User: My target is the ribosomal processing cysteine protease Prp from Treponema sp.: MTAVTLVKAKDGSVLKCKALGHAGFAESGKDIVCSAVTVLMRTAIQVLSDTSGIEFDTDTSTRGLLTFMVETKKSDPILQERISTIGDFLQKGFESLSEEFPENVTFELKLED
My starting antibody Fv is: VH: QVQLQESGPGLVKPSETLSLTCTVSGFSVDDYRLHWVRQAPGKGLEWLGVISRRRILMYNTPFTSRLTISVDTSKNQFSLKLSSVTAADTAVYYCARRSDIAPDHWGQGTLVTVSS VL: EIVLTQSPDFQSVTPKEKVTITCRASQSVGNSLHWYQQKPDQSPKLLIKHAAKLESGIPSRFSGSGSGTDFTLTINSLEAEDAATYYCQQRFLGPQTFGQGTKLEIK

Backbone model:
Amino acid sequence: MTAVTLVKAKDGSVLKCKALGHAGFAESGKDIVCSAVTVLMRTAIQVLSDTSGIEFDTDTSTRGLLTFMVETKKSDPILQERISTIGDFLQKGFESLSEEFPENVTFELKLED
Amino acid sequence: QVQLQESGPGLVKPSETLSLTCTVSGFSVDDYRLHWVRQAPGKGLEWLGVISRRRILMYNTPFTSRLTISVDTSKNQFSLKLSSVTAADTAVYYCARRSDIAPDHWGQGTLVTVSS
Amino acid sequence: EIVLTQSPDFQSVTPKEKVTITCRASQSVGNSLHWYQQKPDQSPKLLIKHAAKLESGIPSRFSGSGSGTDFTLTINSLEAEDAATYYCQQRFLGPQTFGQGTKLEIK
Repeated sequence: MTAVTLVKAKDGSVLKCKALGHAGFAESGKDIVCSAVTVLMRTAIQVLSDTSGIEFDTDTSTRGLLTFMVETKKSDPILQERISTIGDFLQKGFESLSEEFPENVTFELKLED
Repeated sequence: QVQLQESGPGLVKPSETLSLTCTVSGFSVDDYRLHWVRQAPGKGLEWLGVISRRRILMYNTPFTSRLTISVDTSKNQFSLKLSSVTAADTAVYYCARRSDIAPDHWGQGTLVTVSS
Repeated sequence: EIVLTQSPDFQSVTPKEKVTITCRASQSVGNSLHWYQQKPDQSPKLLIKHAAKLESGIPSRFSGSGSGTDFTLTINSLEAEDAATYYCQQRFLGPQTFGQGTKLEIK
């Protein structure tokens, strides 16, 4: 069972995404659902790391945990739009996975103030 | 002009808490991600942790149980506390600011020696 | 944890030489690899970010290349002031890590 939590700001931009479950998001190919969650998380991280002006960090300090956190400067609407699009993409992906594989993945969307 | 400066005791006894403060000027601690990094004498750099603008903390794995990073906005400072120190914690400690993807401004460093 | 391995650990070099330092990551970090210079008794100084982007104020004799797992820092015409230890750093996944360092000495 993999639990995914996506946290968005009021404007729809991603603040945080946490995946907790099966050990080793560094391992691929053992579980089709775990692999799908890993690809979504790693792909989001790659886009963030390729984008100037986005501040992010990841946390893998606990076994089976992968978290990333995102911050931007307030006055850049282009970056806000990009981060919102990443958030929409992740949300749709994790919703689809949880609907198709409810015994393997749970998904929760949170809005932060 | 952006500046960061570490301050704190240069000598700490084993099992006690190492406590350092980074005083910054030229920017607000509220506007940047803030890092602590250390370097044991003759060794390489070791990242300790970061605190985000929203006060989310991320620590390097070996330090998760011993390390606390905090921010004091009113003094424009941020701090490090490392509990239960041993001789292995002897190092030069750096504070740093990150404006983009990598830390771009560093303090001068302060040596902390852990010794009886 | 992503381990970064630099090569060589130490190199004695002649001024005006081209110097190449490598950094190999234990797993892909995309282009999220950065290079620092540290002179004795000084704090680290950012040279290159995102594998190849030269930081403002850094001389053009420094360059970086690579992506994924294999990265290179090049100093095209070494100057005496370049005697320092050089570190690669990744901030792609997990705790941020540094390579073990490469010390350059000028003869």
Where do they meet?

Advisor: The heavy loops and light CDR3 gather around the target's acidic E55–D59 strand, with M69 and E71 on one side and helix residues I45, Q46 and S49 on the other. All structures and outcomes here are computed, without experimental confirmation. Numbering is sequential along each chain; antibody residues are marked heavy or light, and the rest are the target's.

User: Heavy R54 touches L15 and bonds to E71 through its backbone; light F92 rests on I45 and Q46. Does the heavy R54S/light F92Y variant bind less well than the start?

Advisor: Yes, it is predicted to bind less well. No reliable pose emerges, and neither mutation can be blamed alone.

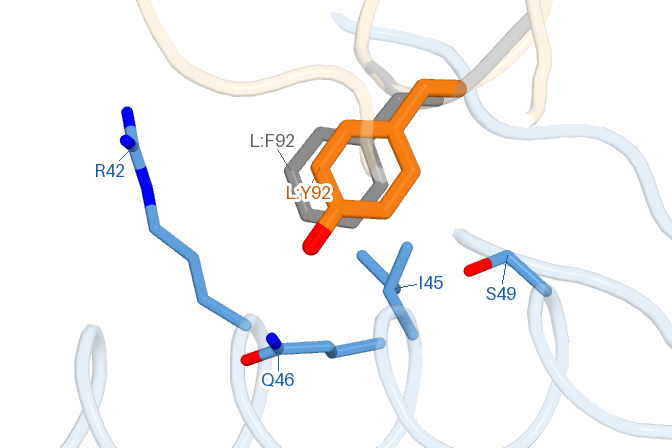
Light F92Y beside R42, I45, Q46 and S49, with the old side chain gray, the new orange and target residues blue. The close-ups each come from a single predicted structure, whose polar contacts are dashed; the text follows the consensus of the predictions, so the two can differ.

User: Heavy R33 forms salt bridges with E55, D57 and E71. Evaluate heavy R33L: better binder, worse binder, or equivalent?

Advisor: A worse binder, as modelled. The pose is uncertain, but leucine probably leaves that acidic cluster short of a positive partner.

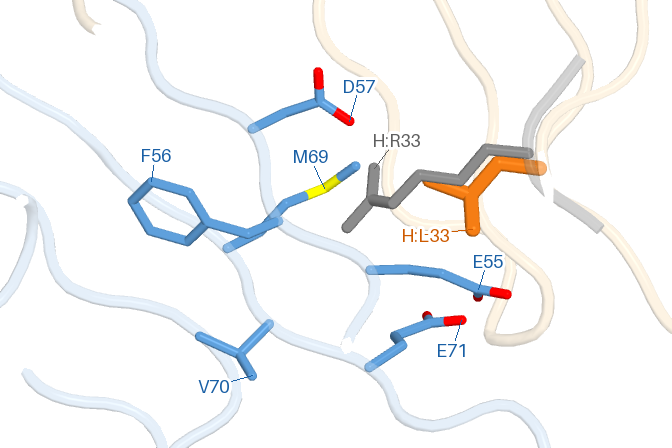
Heavy R33L beside E55, D57 and E71.

User: Light L93 lies against L66. Does the antibody bind better with light L93E?

Advisor: No, predicted binding is worse, with no dependable pose. A charge may be unwelcome against that hydrophobic neighbor.

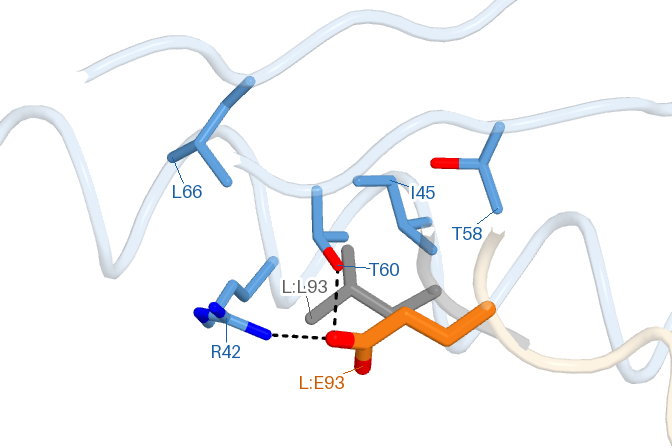
Light L93E beside R42, I45 and L66.

User: Heavy M58 covers D57, T58, D59 and M69; light S32 grazes S49. Would heavy M58D/light S32K be a gain or a loss?

Advisor: A predicted loss. Repulsion between heavy D58 and the strand's aspartates is plausible, but the pose is unresolved and the mutations are not separated.

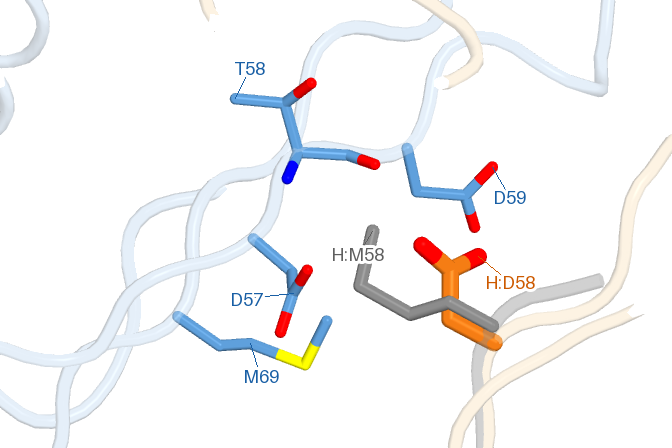
Heavy M58D, overlaid on the earlier pose, beside D57, T58, D59 and M69.

User: Heavy I101 has no consistent target contact. What is the expected affinity change for heavy I101Q?

Advisor: A predicted increase, making this the best design so far. Glutamine meets S49 and hydrogen-bonds to the T51 and I54 backbones, apparently putting an idle position to work.

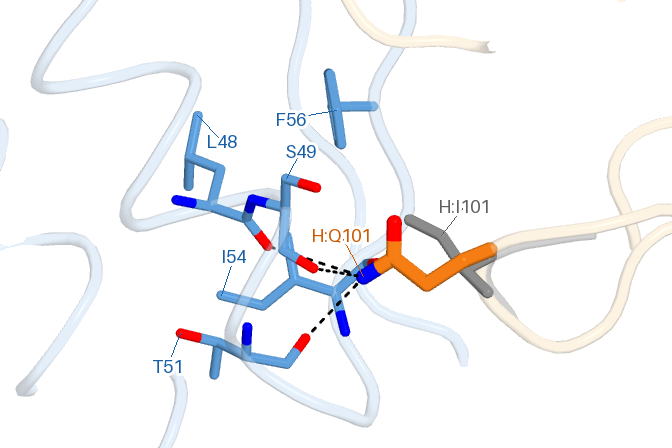
Heavy I101Q beside S49, T51 and I54.

User: Heavy I56 touches M69; light R91 bonds to the F56 backbone and pairs with D57. Does heavy I56E/light R91V bind less well than the best design so far?

Advisor: No, it is predicted to bind far better, and both mutations carry forward. Heavy E56 still touches M69, though near the like-charged E112, while light V91 only brushes F56. The arginine may be dispensable because heavy R33 and heavy R98 already serve D57, but neither mutation earns sole credit.

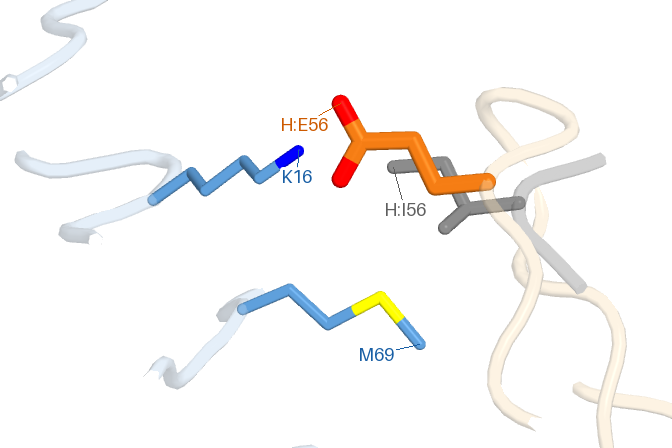
Heavy I56E beside K16 and M69.

User: Heavy R53 forms a salt bridge with E71 and bonds to the T72 backbone. Evaluate heavy R53M: better, worse, or equivalent?

Advisor: Equivalent in the prediction, so arginine stays. Methionine preserves the packing and backbone hydrogen bond to E71, suggesting that charge is optional here.

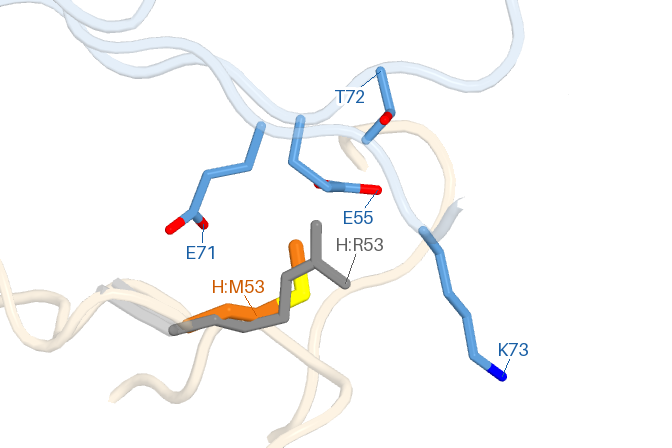
Heavy R53M beside E71, T72 and K73.

User: Heavy S99 skims E55 and K73; the light G94 backbone bonds to T58 and T60. Is binding better with heavy S99K/light G94R?

Advisor: No, it is computed to be far worse. Heavy K99 hardly reaches E55. Light R94 presses on T58 and D59, and although some hydrogen bonds persist, the backbone-to-backbone pairing disappears. Bulk may disturb that close fit.

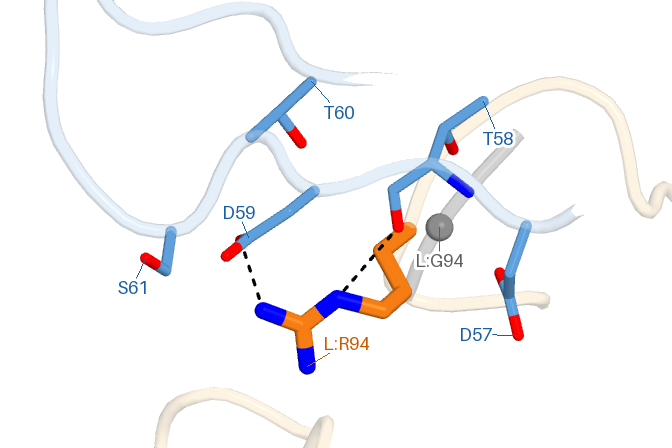
Light G94R beside T58, D59 and T60.

User: Light G94 pairs with the backbones of T58 and T60. Would light G94L alone be a gain or a loss?

Advisor: A modelled loss. Leucine adds packing along D57–D59 but loses the T60 bonds, while heavy R33 and heavy S52 leave M69. Glycine's close approach seems worth more than extra surface.

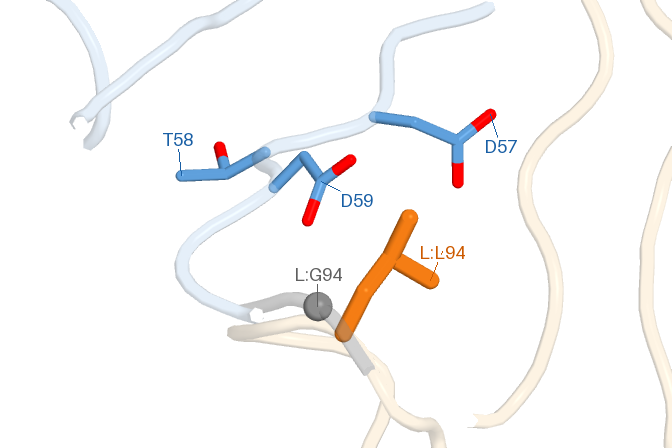
Light G94L beside D57, T58 and D59.

User: Heavy R33 pairs with D57 and E71; heavy Q101 now hydrogen-bonds to E55 and F56. What affinity change is expected for heavy R33H/Q101E?

Advisor: A large predicted decrease. Histidine offers hydrogen bonds in place of salt bridges, and heavy E101 merely grazes target S52. Removing a positive charge while adding a negative one probably suits this acidic surface poorly.

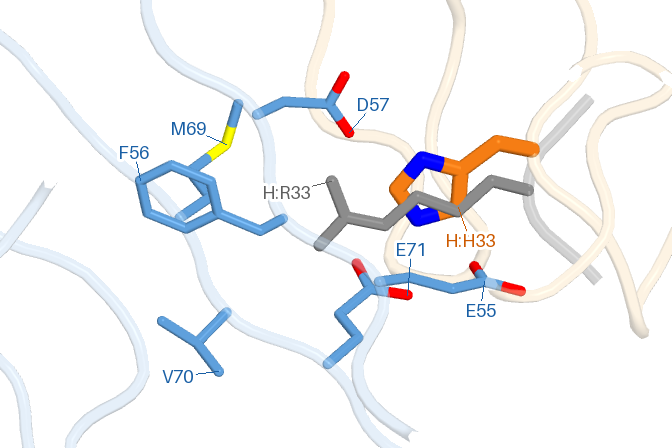
Heavy R33H beside E55, D57 and E71.

User: Heavy E56 rests on M69 near E112. Does the heavy E56L variant bind less well than the best design so far?

Advisor: Yes, less well by prediction. Leucine still touches M69, so the contacts don't explain it. Glutamate may benefit from nearby K16, with which it pairs in several other designs.

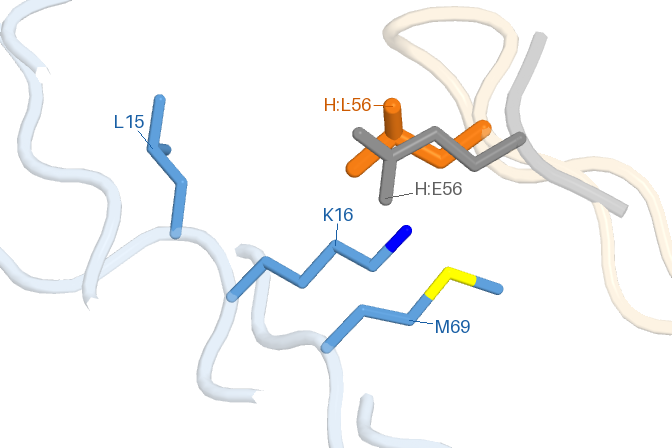
Heavy E56L beside L15, K16 and M69.

User: Heavy R54 touches L15 and E71 and pairs with E112; light S32 brushes S49. Evaluate heavy R54E/light S32W: better, worse, or equivalent?

Advisor: A worse binder, as computed. Tryptophan gains contacts with S49 and F56, but heavy E54 loses L15 and E112 and puts negative charge near E71. The charge reversal may outweigh the added packing.

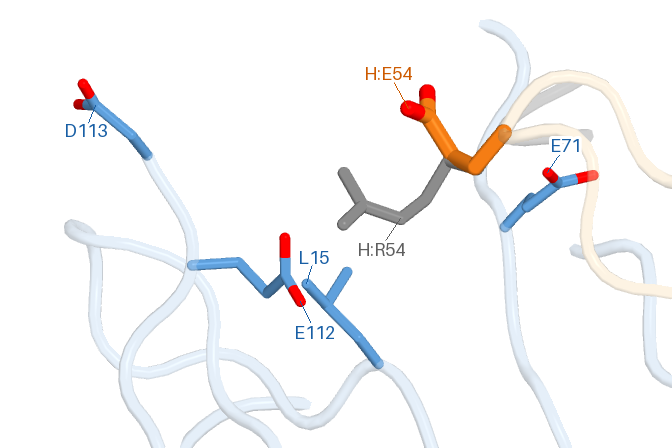
Heavy R54E beside L15, E71 and E112.

User: Heavy R53 bonds to E71 and T72; light P95 skims T60 and S61. Does the antibody bind better with heavy R53N/light P95Y?

Advisor: No, modelled binding is worse. Asparagine retains only packing against E71, lacking the backbone bond that methionine preserves, and tyrosine finds no stable partner. Either could contribute.

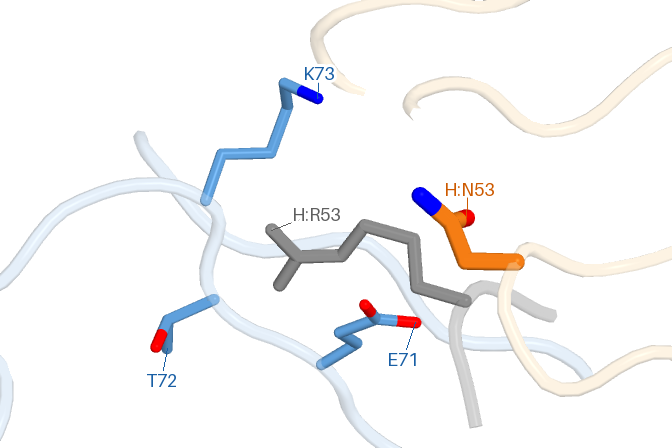
Heavy R53N beside E71, T72 and K73.

User: Light F92 lies across I45, Q46 and S49. Would light F92N be a gain or a loss?

Advisor: A predicted loss. Asparagine bonds to S49 and T58 but leaves I45 and Q46, and light G94 loses its backbone pairing. A hydrophobic anchor here probably helps position the loop.

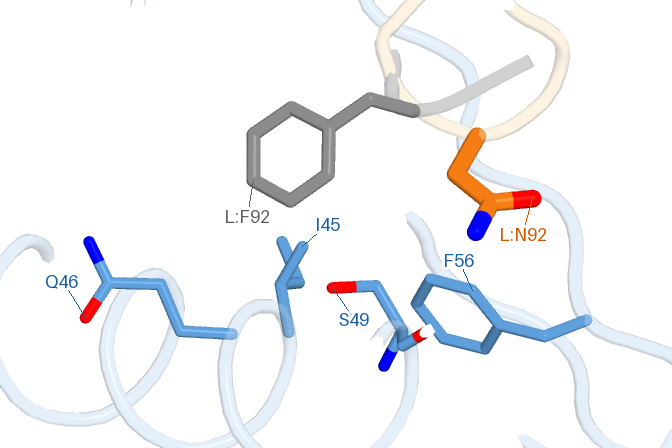
Light F92N beside I45, Q46, S49 and F56.

User: Heavy R98 pairs with E55 and D57 and bonds to the F56 backbone; heavy S99 grazes E55 and K73. What affinity change is expected for heavy R98L/S99D?

Advisor: None to speak of is predicted, and neither mutation is kept. Leucine gives up arginine's bonds, but heavy D99, despite nearby E55, gains a salt bridge with K73 that may compensate.

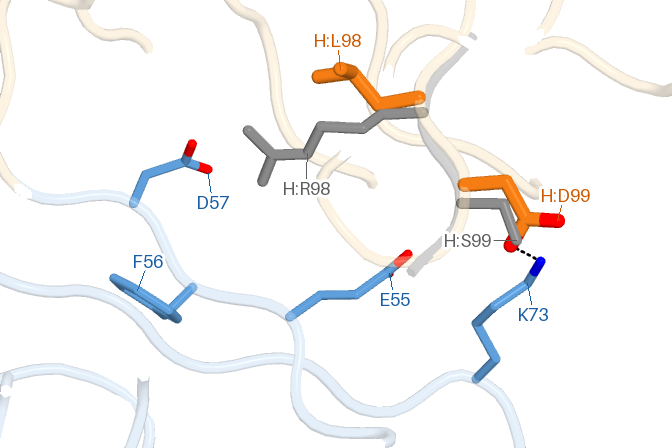
Heavy R98L/S99D beside E55, F56, D57 and K73.

User: Heavy R54 engages L15, E71 and E112; light G94 holds T58 and T60. Does heavy R54Y/light G94H bind less well than the best design so far?

Advisor: Yes, weaker binding is predicted. Tyrosine only touches E71, while histidine bonds to D57 but forfeits the backbone-to-backbone pairing. Both that pairing and the lost E112 salt bridge may matter.

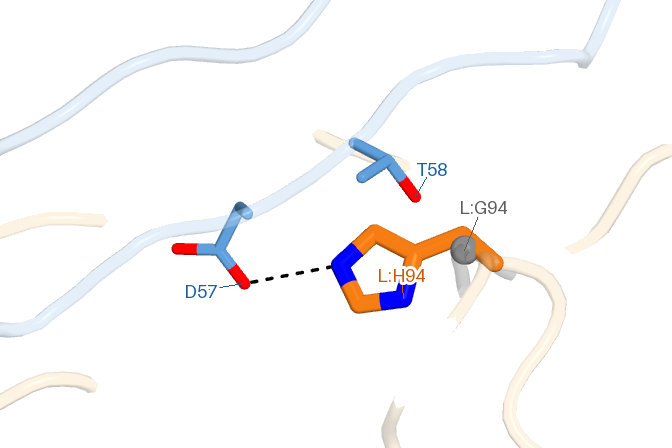
Light G94H beside D57 and T58.

User: Heavy L57 makes no lasting target contact; light F92 covers I45, Q46 and S49. Evaluate heavy L57T/light F92L: better, worse, or equivalent?

Advisor: A better binder by prediction, and both mutations join the best design so far. Light L92 nestles against I45 and F56, its backbone bonding to T58. Heavy T57 stays off the target, though neighboring heavy E56 pairs with K16. Leucine may fit better, but the credit cannot be divided.

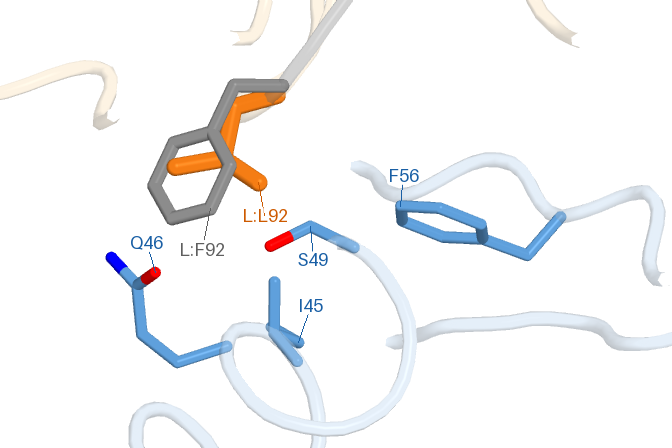
Light F92L beside I45, Q46, S49 and F56.

User: Light L93 now leans on R42, and light G94 bonds to T58 and T60. Is binding better with light L93N/G94L?

Advisor: No, it is predicted to be far worse. Asparagine bonds to T60, but light L94 trades its own T60 bonds for packing along D57–D59, and light L92 leaves I45. Replacing glycine again seems to unseat the loop, perhaps compounded by the asparagine.

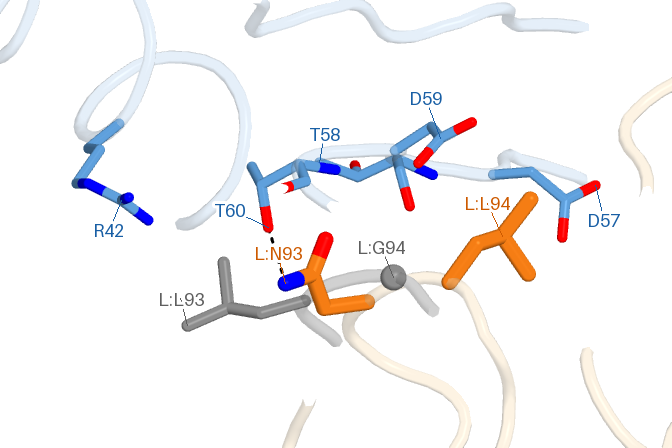
Light L93N/G94L beside R42, D57, T58, D59 and T60.

User: Which design is best overall?

Advisor: The one carrying heavy I56E/L57T/I101Q and light R91V/F92L, predicted to bind far better than the start, with a confidently modelled interface: VH: QVQLQESGPGLVKPSETLSLTCTVSGFSVDDYRLHWVRQAPGKGLEWLGVISRRRETMYNTPFTSRLTISVDTSKNQFSLKLSSVTAADTAVYYCARRSDQAPDHWGQGTLVTVSS VL: EIVLTQSPDFQSVTPKEKVTITCRASQSVGNSLHWYQQKPDQSPKLLIKHAAKLESGIPSRFSGSGSGTDFTLTINSLEAEDAATYYCQQVLLGPQTFGQGTKLEIK

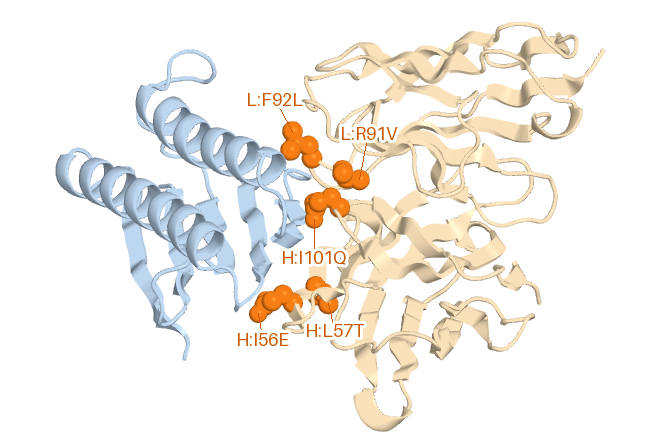
The final complex, with the target pale blue, the antibody pale orange and side chains differing from the start as orange spheres.

User: What does this target want from a binder?

Advisor: The predictions favor complementary charges: heavy R33 against D57, heavy R54 against E112, and heavy E56 near K16. Heavy M58 supplies broad packing from D57 across to M69, and neutral, polar heavy Q101 reaches the F56 backbone. In the light chain, they favor a hydrophobic residue at 92 against I45 and F56, leucine at 93, and glycine at 94 to bring the backbone close to T58 and T60.

Not every arginine seems necessary: heavy 53 tolerates methionine, and light 91 and heavy 98 accept hydrophobic replacements in the combinations tried. The predictions argue against stripping the charge from heavy 33, making light 92 or 93 polar, or enlarging light 94, even when that adds contacts. Acids at heavy 54, 58 and 101 also look unfavorable, though that evidence comes only from paired mutations.